# Mutations Across an Antibody Fv Interface with a YozE SAM-like Domain

## The starting design

The target is a YozE SAM-like domain-containing protein from Bacillaceae, and the binder is an antibody Fv with two chains, VH and VL.

Target sequence: MHKTQIEAIFMENGLSSLYQTYEYPLYLHGLLDDNEFTEQLELFLSSYDFQDEPLPFDAFLYHYRIFNHMLKQRERSEFLPYKTQ

Starting design, VH and VL: VH: DVQLQESGPSLVKPSQTLSLTCSVTGDSVSRRRWSWIRKFPGNRLEYMGYVLASLNTYYNPSLKSRISITRDTSKNQYYLDLNSVTTEDTATYYCANISLRYWGQGTLVTVSA VL: DIVLTQSPATLSVTPGNSVSLSCRASQSIYDFVHWYQQKSHESPRLLIKYASYRLSGIPSRFRGRGRGTRFRLSINSVETEDFGMYFCQQNLFLPWTFGGGTKLEIK

The two are predicted to dock like this:
């Protein structure tokens, strides 16, 4: 189910060929079925022009983990005060 | 490659709605995510908002809910509507994809009585 | 909102010399900074994403660096086509914001 959800997000955003290069690394990191990993994925993919200027997987994962973590903490406020952002 | 072009009025009166169209060629408007940006006199840029492929939107709170961004897949266009304009809305308006890689040429809109 | 402060506002340079442009964020945005060039009567052109990642087709004389709150764009051996406005932009926190710009002009 989660790998289908991740694949669907990439496909619906026109990134099927990029997903083919990311699928195996995502599997190795145990991320294909991670609900929390997908939460901010569409917004992150939209903040970047992956079709024409793809990132290597390690750069994608590094930036997305920061993006996802910081947005979740800002929205929840129970982890970090907004003023420290 | 992807190309964008703004169209709409160059002069709008205060209190009216500013409506702009972005025409997209080289890809389907439904497959990408889209932005509006404006540049005020004095070179200050403001990110106005976006629409996602899912139709979810974001609007800059500075626009106080006066903004709407919509799209029309059949015409391959997306739109900006800005309600209740004042002279402070005078700017050059740009459409762009959401990563701000592809930009339209920009259209100057003057708000004047 | 994240404020990006660019300095200097204007930078005069003789072609062939090198320059460095500054962008400072009001709080940490990691490396979520992107650099644009805008010449008169043209749309912005994306040069560098994520502080240091140069786009395809951008000359290697453009280099970006920085992390946290301090970022720089360097242009080695400025060419006549490089004159214009330069903006930094952040996309970590909404609303996404731009710096006030640096005008690069011929000395």
């Amino acid at each position: 189910m989660h790998k289908t959800q991740i694949e669907a997000i990439f496909m619906e955003n026109g990134l099927s060929s990029l997903y083919q290069t990311y699928e195996y690394p995502l599997y190795l990191h145990g991320l294909l079925d991670d609900n929390e990993f997908t939460e901010q994925l569409e917004l992150f993919l939209s903040s970047y022009d992956f079709q024409d200027e793809p990132l290597p997987f390690d750069a994608f994962l590094y930036h997305y983990r920061i993006f996802n973590h910081m947005l979740k903490q800002r929205e929840r406020s129970e982890f970090l005060p907004y003023k420290t952002q | 490659d992807v190309q964008l072009q703004e169209s709409g009025p160059s002069l709008v009166k205060p209190s009216q709605t500013l409506s702009l169209t972005c025409s997209v060629t080289g890809d389907s408007v439904s497959r990408r995510r889209w932005s509006w940006i404006r540049k005020f006199p004095g070179n200050r840029l403001e990110y106005m908002g976006y629409v996602l492929a899912s139709l979810n939107t974001y609007y800059n709170p500075s626009l106080k809910s006066r903004i709407s961004i919509t799209r029309d897949t059949s015409k391959n266009q997306y739109y900006l509507d800005l309600n209740s304009v004042t002279t402070e809305d005078t700017a050059t308006y740009y459409c762009a994809n959401i990563s701000l890689r592809y930009w339209g040429q920009g259209t100057l809109v003057t708000v004047s009585a | 909102d994240i404020v990006l402060t660019q300095s200097p506002a204007t930078l005069s340079v003789t072609p062939g010399n090198s320059v460095s442009l500054s962008c400072r964020a009001s709080q940490s945005i990691y490396d979520f900074v992107h650099w644009y060039q805008q010449k008169s009567h043209e749309s912005p052109r994306l040069l560098i994403k994520y502080a240091s990642y140069r786009l395809s087709g951008i000359p290697s004389r453009f280099r970006g660096r920085g992390r946290g709150t301090r970022f720089r764009l360097s242009i080695n051996s400025v060419e006549t086509e490089d004159f214009g406005m330069y903006f930094c932009q952040q996309n970590l926190f909404l609303p996404w914001t731009f710096g006030g710009g640096t005008k690069l002009e011929i000395k």

Residues are numbered sequentially along each chain, not by an antibody scheme. All structures and outcomes here are computed, not measured, so whether any design really binds is unknown.

In the starting model, VH covers the target's acidic loop and the nearby helix ends. VH R32 and VH R101 form salt bridges there, both reaching target D49, while VH R33 hydrogen-bonds to target N13. VH Y50 and VH L52, in CDR-H2, lie against target L43 and E42. VL sits over a helix bearing target H63, I66, F67 and M70, which it meets mainly with aromatic side chains. Each variant below is compared with the incumbent, the best design so far.

## VL F32W with VL Y50I

Together, VL F32W and VL Y50I are disfavored by the calculation, and the incumbent stays. In CDR-L1, F32 packs against target H63, I66 and F67; in CDR-L2, Y50 packs against target Y48, L55 and H63. The variant's predicted pose is too uncertain to read new contacts. Isoleucine gives up an aromatic ring beside Y48 and H63, a plausible cost, though the pair cannot be separated.

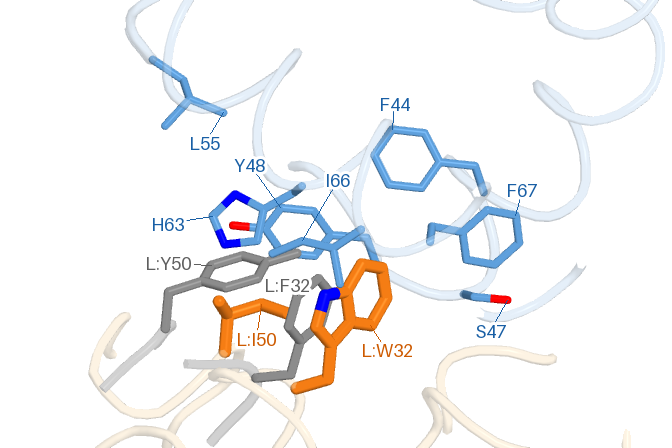
VL F32W and VL Y50I, with old side chains in gray, new ones in orange and target residues including H63, I66 and F67 in blue. Throughout, dashed lines are the polar contacts of just the one model drawn; the text goes by what most predictions agree on, which may be fewer bonds.

## VH R33Q with VH Y50M

The calculation also disfavors the pair VH R33Q and VH Y50M, which is not carried forward. R33, in CDR-H1, hydrogen-bonds to target N13 and packs on S46, while Y50 rests on target L43. No dependable pose shows what replaces these contacts. Glutamine is still polar and methionine still hydrophobic, so simple chemistry does not explain the result.

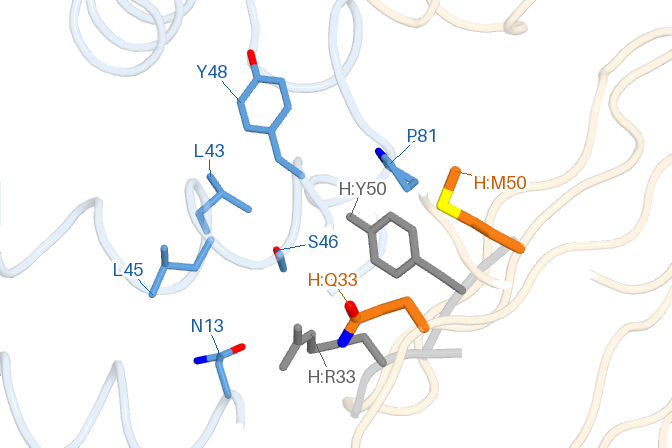
VH R33Q and VH Y50M near target N13, L43 and S46.

## VH S99N with VL Y30F

VH S99N and VL Y30F, taken together, are disfavored by the calculation; the starting design remains the incumbent. S99, in CDR-H3, packs on target Y48 and D49, and Y30, in CDR-L1, on I66 and M70. The new contacts cannot be read reliably. Asparagine is bulkier than serine and may crowd its site, but the pairing leaves this open.

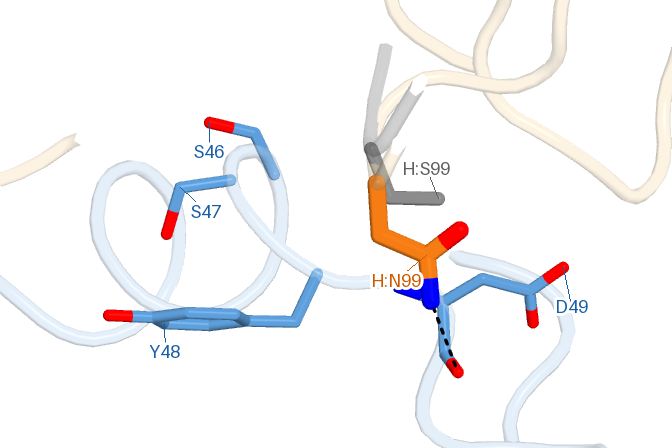
VH S99N near target Y48 and D49.

## VL F32L with VL S56V

With VL F32L and VL S56V, the variant is again disfavored by the calculation, and neither mutation is kept. F32 packs on target H63, I66 and F67, while S56, in CDR-L2, hydrogen-bonds to E53 through both its backbone and its side chain. The new pose is unresolved. Leucine lacks the aromatic ring that F32 sets against H63 and F67, which may contribute.

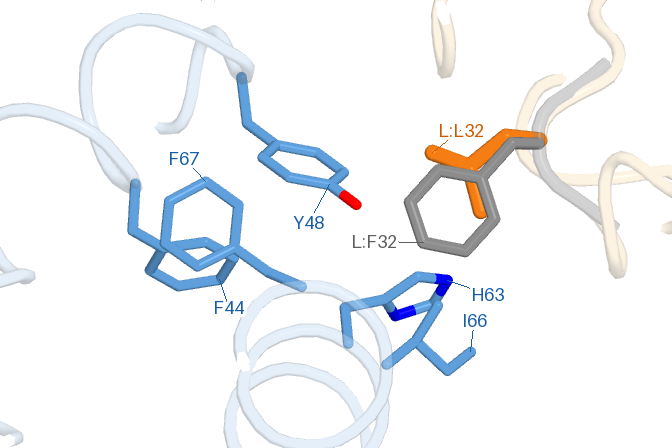
VL F32L near target H63, I66 and F67.

## VH R33L with VH S99N

VH R33L and VH S99N form a pair disfavored by the calculation, so the incumbent is unchanged. Leucine cannot reproduce R33's side-chain hydrogen bonds to target N13, and S99 again gives way to a larger residue beside Y48 and D49. Without a trustworthy pose, the cause stays open; crowding by asparagine would fit both variants that contain it.

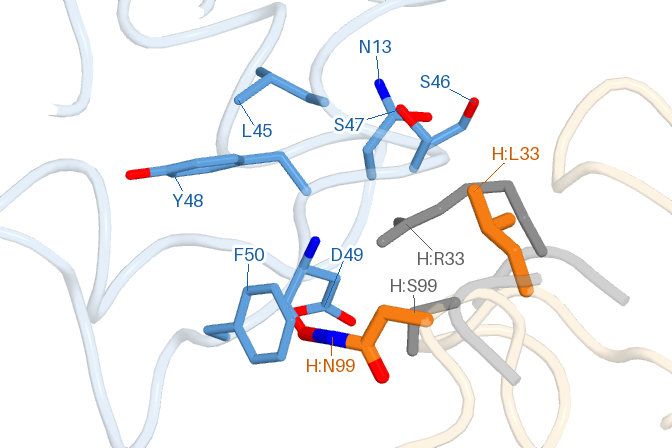
VH S99N and VH R33L near target N13, S46, Y48 and D49.

## VH R32L with VL L55A

The combination of VH R32L and VL L55A is strongly favored by the calculation and becomes the incumbent. R32 had salt bridges to target D49 and D52 and a hydrogen bond to Q51; L32 makes no lasting contact. VL L55 packed on E53, whereas A55 only grazes D52.

The pose shifts. The backbones of VH A53 and S54 now hydrogen-bond to target E42, and that of S99 to the backbone of S46, while R101 loses its salt bridge to E53. The new hydrogen bonds may compensate for the lost charge pairs, but neither mutation can be credited alone.

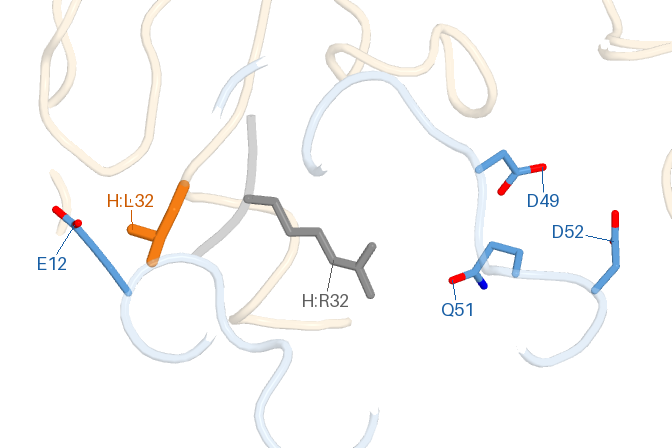
VH R32L near target D49, Q51 and D52.

## VL R54S with VL N91Y

VL R54S and VL N91Y are jointly disfavored by the calculation, leaving the incumbent in place. In CDR-L2, residue 54 has only slight contact with target D52 before and after. In CDR-L3, N91 lightly touched S47 and F67, while Y91 packs on Y48. Elsewhere, VH R101 gains a hydrogen bond to Q51, but VL Y50 loses its packing on H63 and VL S56 its hydrogen bond to D52. Removing a positive charge near acidic D52 may also hurt.

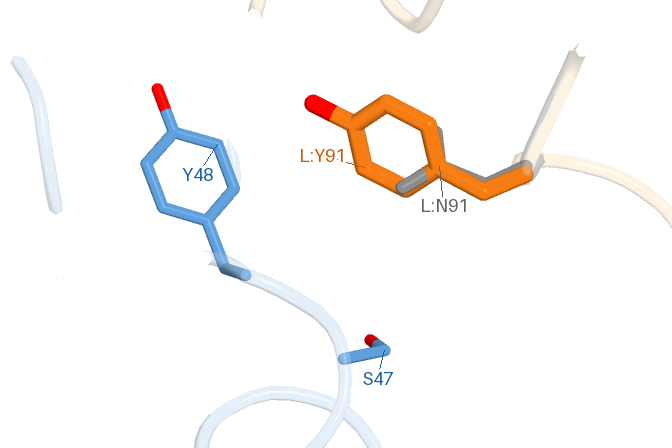
VL N91Y near target S47 and Y48.

## VH N56D with VL L92I

Paired, VH N56D and VL L92I are strongly disfavored by the calculation and are dropped. N56, in CDR-H2, sits lightly against target E42; L92, in CDR-L3, packs on I66, F67 and M70. The variant's pose is not reliable enough to compare. Aspartate brings a negative charge towards the like-charged E42, so repulsion is a reasonable inference, although L92I may contribute.

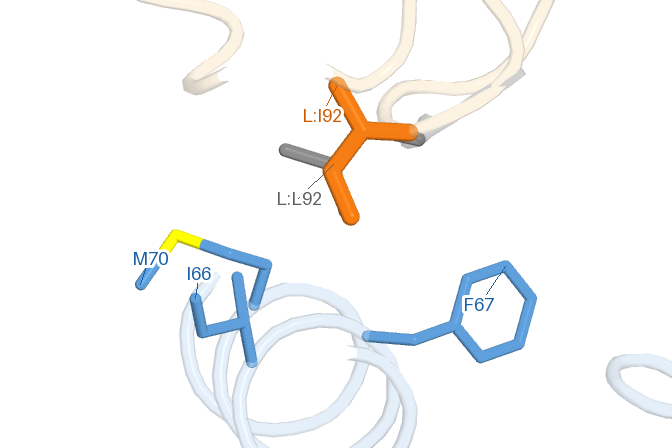
VL L92I near target I66, F67 and M70.

## VH L32R with VH R33N

VH L32R, which restores the starting residue, and VH R33N are together strongly disfavored by the calculation. The incumbent keeps L32 and R33. Before the change, L32 had no steady contact, while R33 hydrogen-bonded to the backbone of target N13 and packed on N13 and S46. The new arrangement is uncertain, and the old contacts do not explain so large a drop.

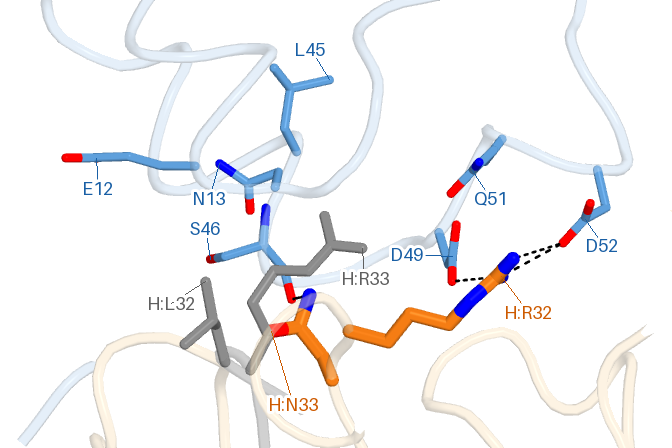
VH R33N and VH L32R near target N13, S46, D49 and D52.

## VH L52F

Made alone, VH L52F is strongly disfavored by the calculation, so L52 stays. This CDR-H2 leucine packs on target E42 and L43. The phenylalanine has no well-defined predicted placement; its larger ring may simply not fit there. Because nothing else changes, the penalty belongs to this mutation.

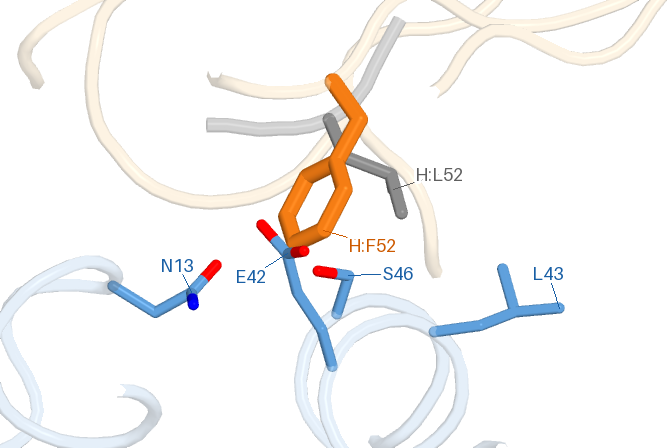
VH L52F near target E42 and L43, with the variant laid onto the earlier design's pose.

## VH R33G

VH R33G, also a single mutation, is favored by the calculation and carried forward. R33 had hydrogen-bonded to the backbone of target N13 and packed on N13 and S46; G33 merely brushes S46. Its neighbors take over: the R31 side chain hydrogen-bonds to N13's backbone, while L32 packs on N13 and hydrogen-bonds to it through its own backbone. Hydrogen bonds from A53 to E42 and from S99 to S46 are lost. Removing the bulky side chain may give R31 and L32 room.

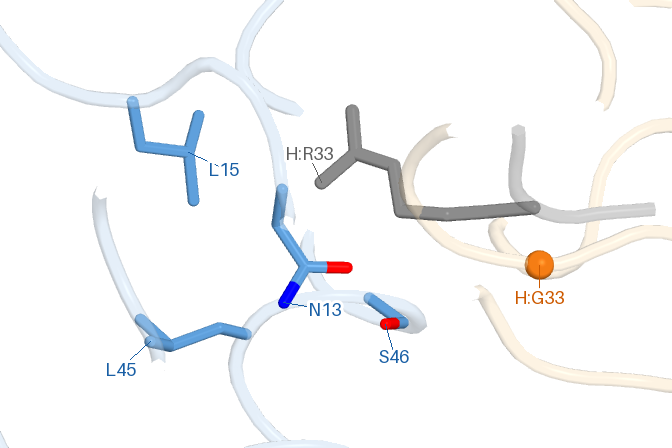
VH R33G near target N13 and S46.

## VH I98P with VL F93L

VH I98P and VL F93L together are neither favored nor disfavored by the calculation: the variant ranks about level, and the incumbent stays. In CDR-H3, I98 packs on target S46 and S47, P98 on S46 alone. In CDR-L3, F93 packs on M70, while L93 also reaches L71 and R74. VL R67 gains a hydrogen bond to Y62, but the hydrogen bonds from VH R31 and L32 to N13 disappear. Gains and losses plausibly offset.

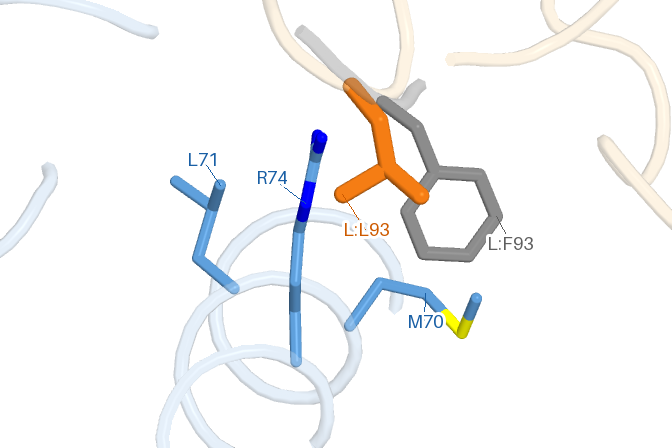
VL F93L near target M70, L71 and R74.

## VH I98G with VL Y30F

Pairing VH I98G with VL Y30F gives a variant favored by the calculation, and both mutations are retained. G98 has only light contact with target S46 and S47, where I98 packed. F30 keeps Y30's packing on I66 and M70. VH S99 regains packing on Y48, while VL L92 loses its contact with I66. Losing a polar hydroxyl may suit the nonpolar surface around I66 and M70, but Y30F was disfavored beside S99N, so its own effect is unresolved.

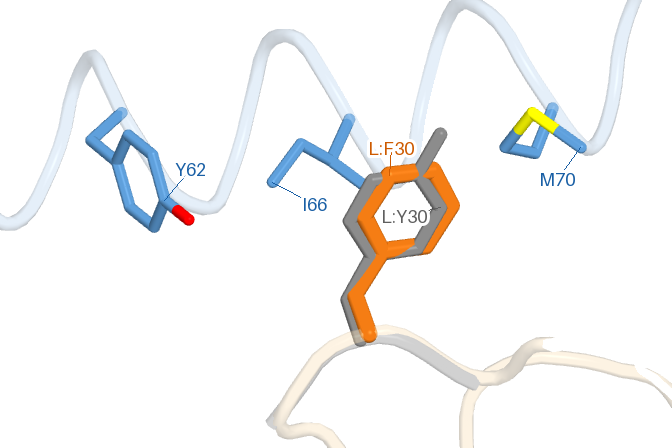
VL Y30F near target I66 and M70.

## VH L32R with VL F30Y

VH L32R and VL F30Y, both returns to starting residues, are disfavored as a pair by the calculation and are not adopted. L32 packs on target N13, L15 and S46 and hydrogen-bonds to N13 through its backbone; R32 keeps only packing on N13. Y30 retains contact with I66 and M70. VH A53 gains packing on E12, but R31 loses its hydrogen bond to N13. A charged arginine may suit the site beside L15 less well than leucine.

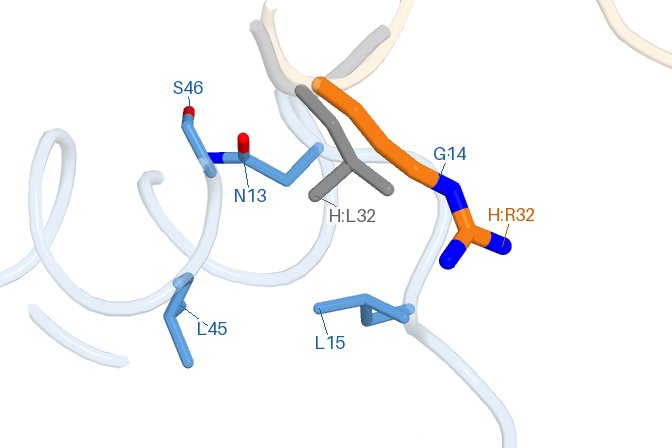
VH L32R near target N13, L15 and S46.

## VH Y102N with VL S56G

The pair VH Y102N and VL S56G is favored by the calculation and becomes the incumbent. In CDR-H3, Y102 both packs on and hydrogen-bonds to target Q51; N102 keeps the hydrogen bond. In CDR-L2, G56 preserves the backbone hydrogen bond to D52 but loses the side-chain one. The listed contacts shrink, so they do not explain the gain.

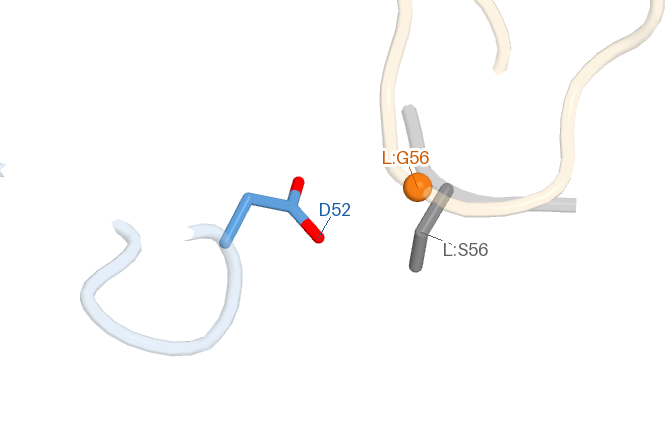
VL S56G near target D52.

## VH L52G with VL F30L

VH L52G and VL F30L are, in combination, strongly disfavored by the calculation, and neither is kept. L52 packs on target E42 and L43, but G52 makes no steady contact. F30 packs on I66 and M70; L30 holds only I66. The pose shifts, and although VH A53 now packs on E42, S54 loses its hydrogen bonds there and R31 its bond to N13. Glycine has no side chain with which to replace leucine's packing, a likely part of the cost.

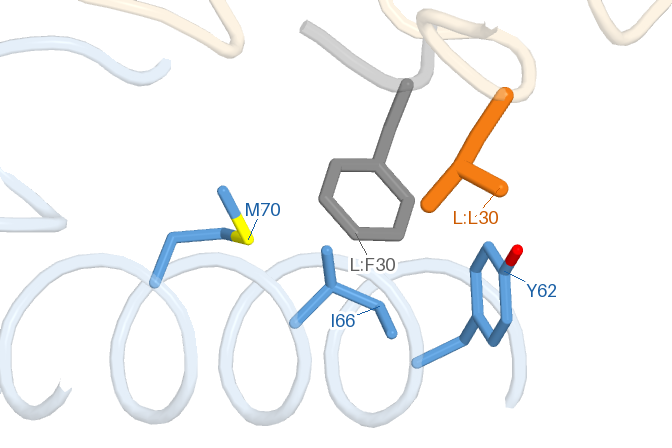
VL F30L near target I66 and M70.

## The final design

The best design overall is the incumbent set by VH Y102N with VL S56G. It combines VH R32L, R33G, I98G and Y102N with VL Y30F, L55A and S56G, and the calculation strongly favors it over the start.

Final design, VH and VL: VH: DVQLQESGPSLVKPSQTLSLTCSVTGDSVSRLGWSWIRKFPGNRLEYMGYVLASLNTYYNPSLKSRISITRDTSKNQYYLDLNSVTTEDTATYYCANGSLRNWGQGTLVTVSA VL: DIVLTQSPATLSVTPGNSVSLSCRASQSIFDFVHWYQQKSHESPRLLIKYASYRAGGIPSRFRGRGRGTRFRLSINSVETEDFGMYFCQQNLFLPWTFGGGTKLEIK

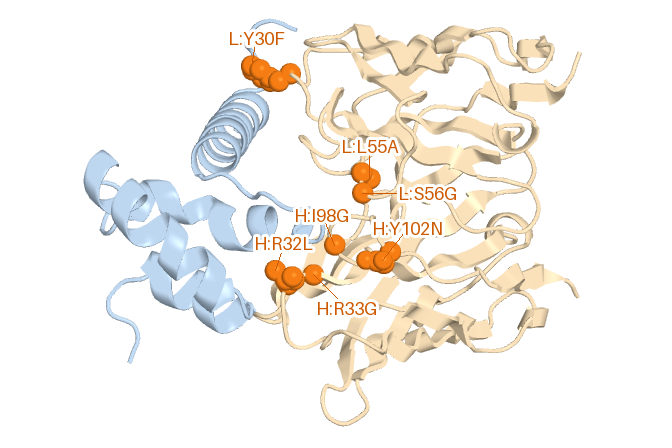
The whole final complex, with the target in pale blue, the binder in pale orange and the side chains that differ from the start as orange spheres.

## What this target wants from a binder

The predictions favor a nonpolar, mid-sized side chain at VH 52, against target E42 and L43. Leucine serves; phenylalanine alone is heavily penalized, and glycine fares badly in a pair. Nearby, a negative charge at VH 56 looks risky beside E42.

Around target N13, the predictions favor glycine at VH 33, shown by a single mutation, with leucine at VH 32. Arginine at 32 does worse in both returns, though always with a partner mutation. Good-looking salt bridges therefore do not guarantee a better rank.

Over target H63, I66, F67 and M70, the model favors keeping VL F32 and an aromatic residue at VL 30. Phenylalanine at 30 belongs to the best design, but its advantage over tyrosine is not isolated. Leucine at VL 92 is also the safer choice.

At the acidic loop, VH R101 and VL K49 make salt bridges with target D49 and D52 in the final model. Neither was mutated, so their importance is inferred from charge alone. Small residues suit VH 98 and VL 56 in the best design, and serine is preferable to asparagine at VH 99, but these lessons all rest on paired mutations.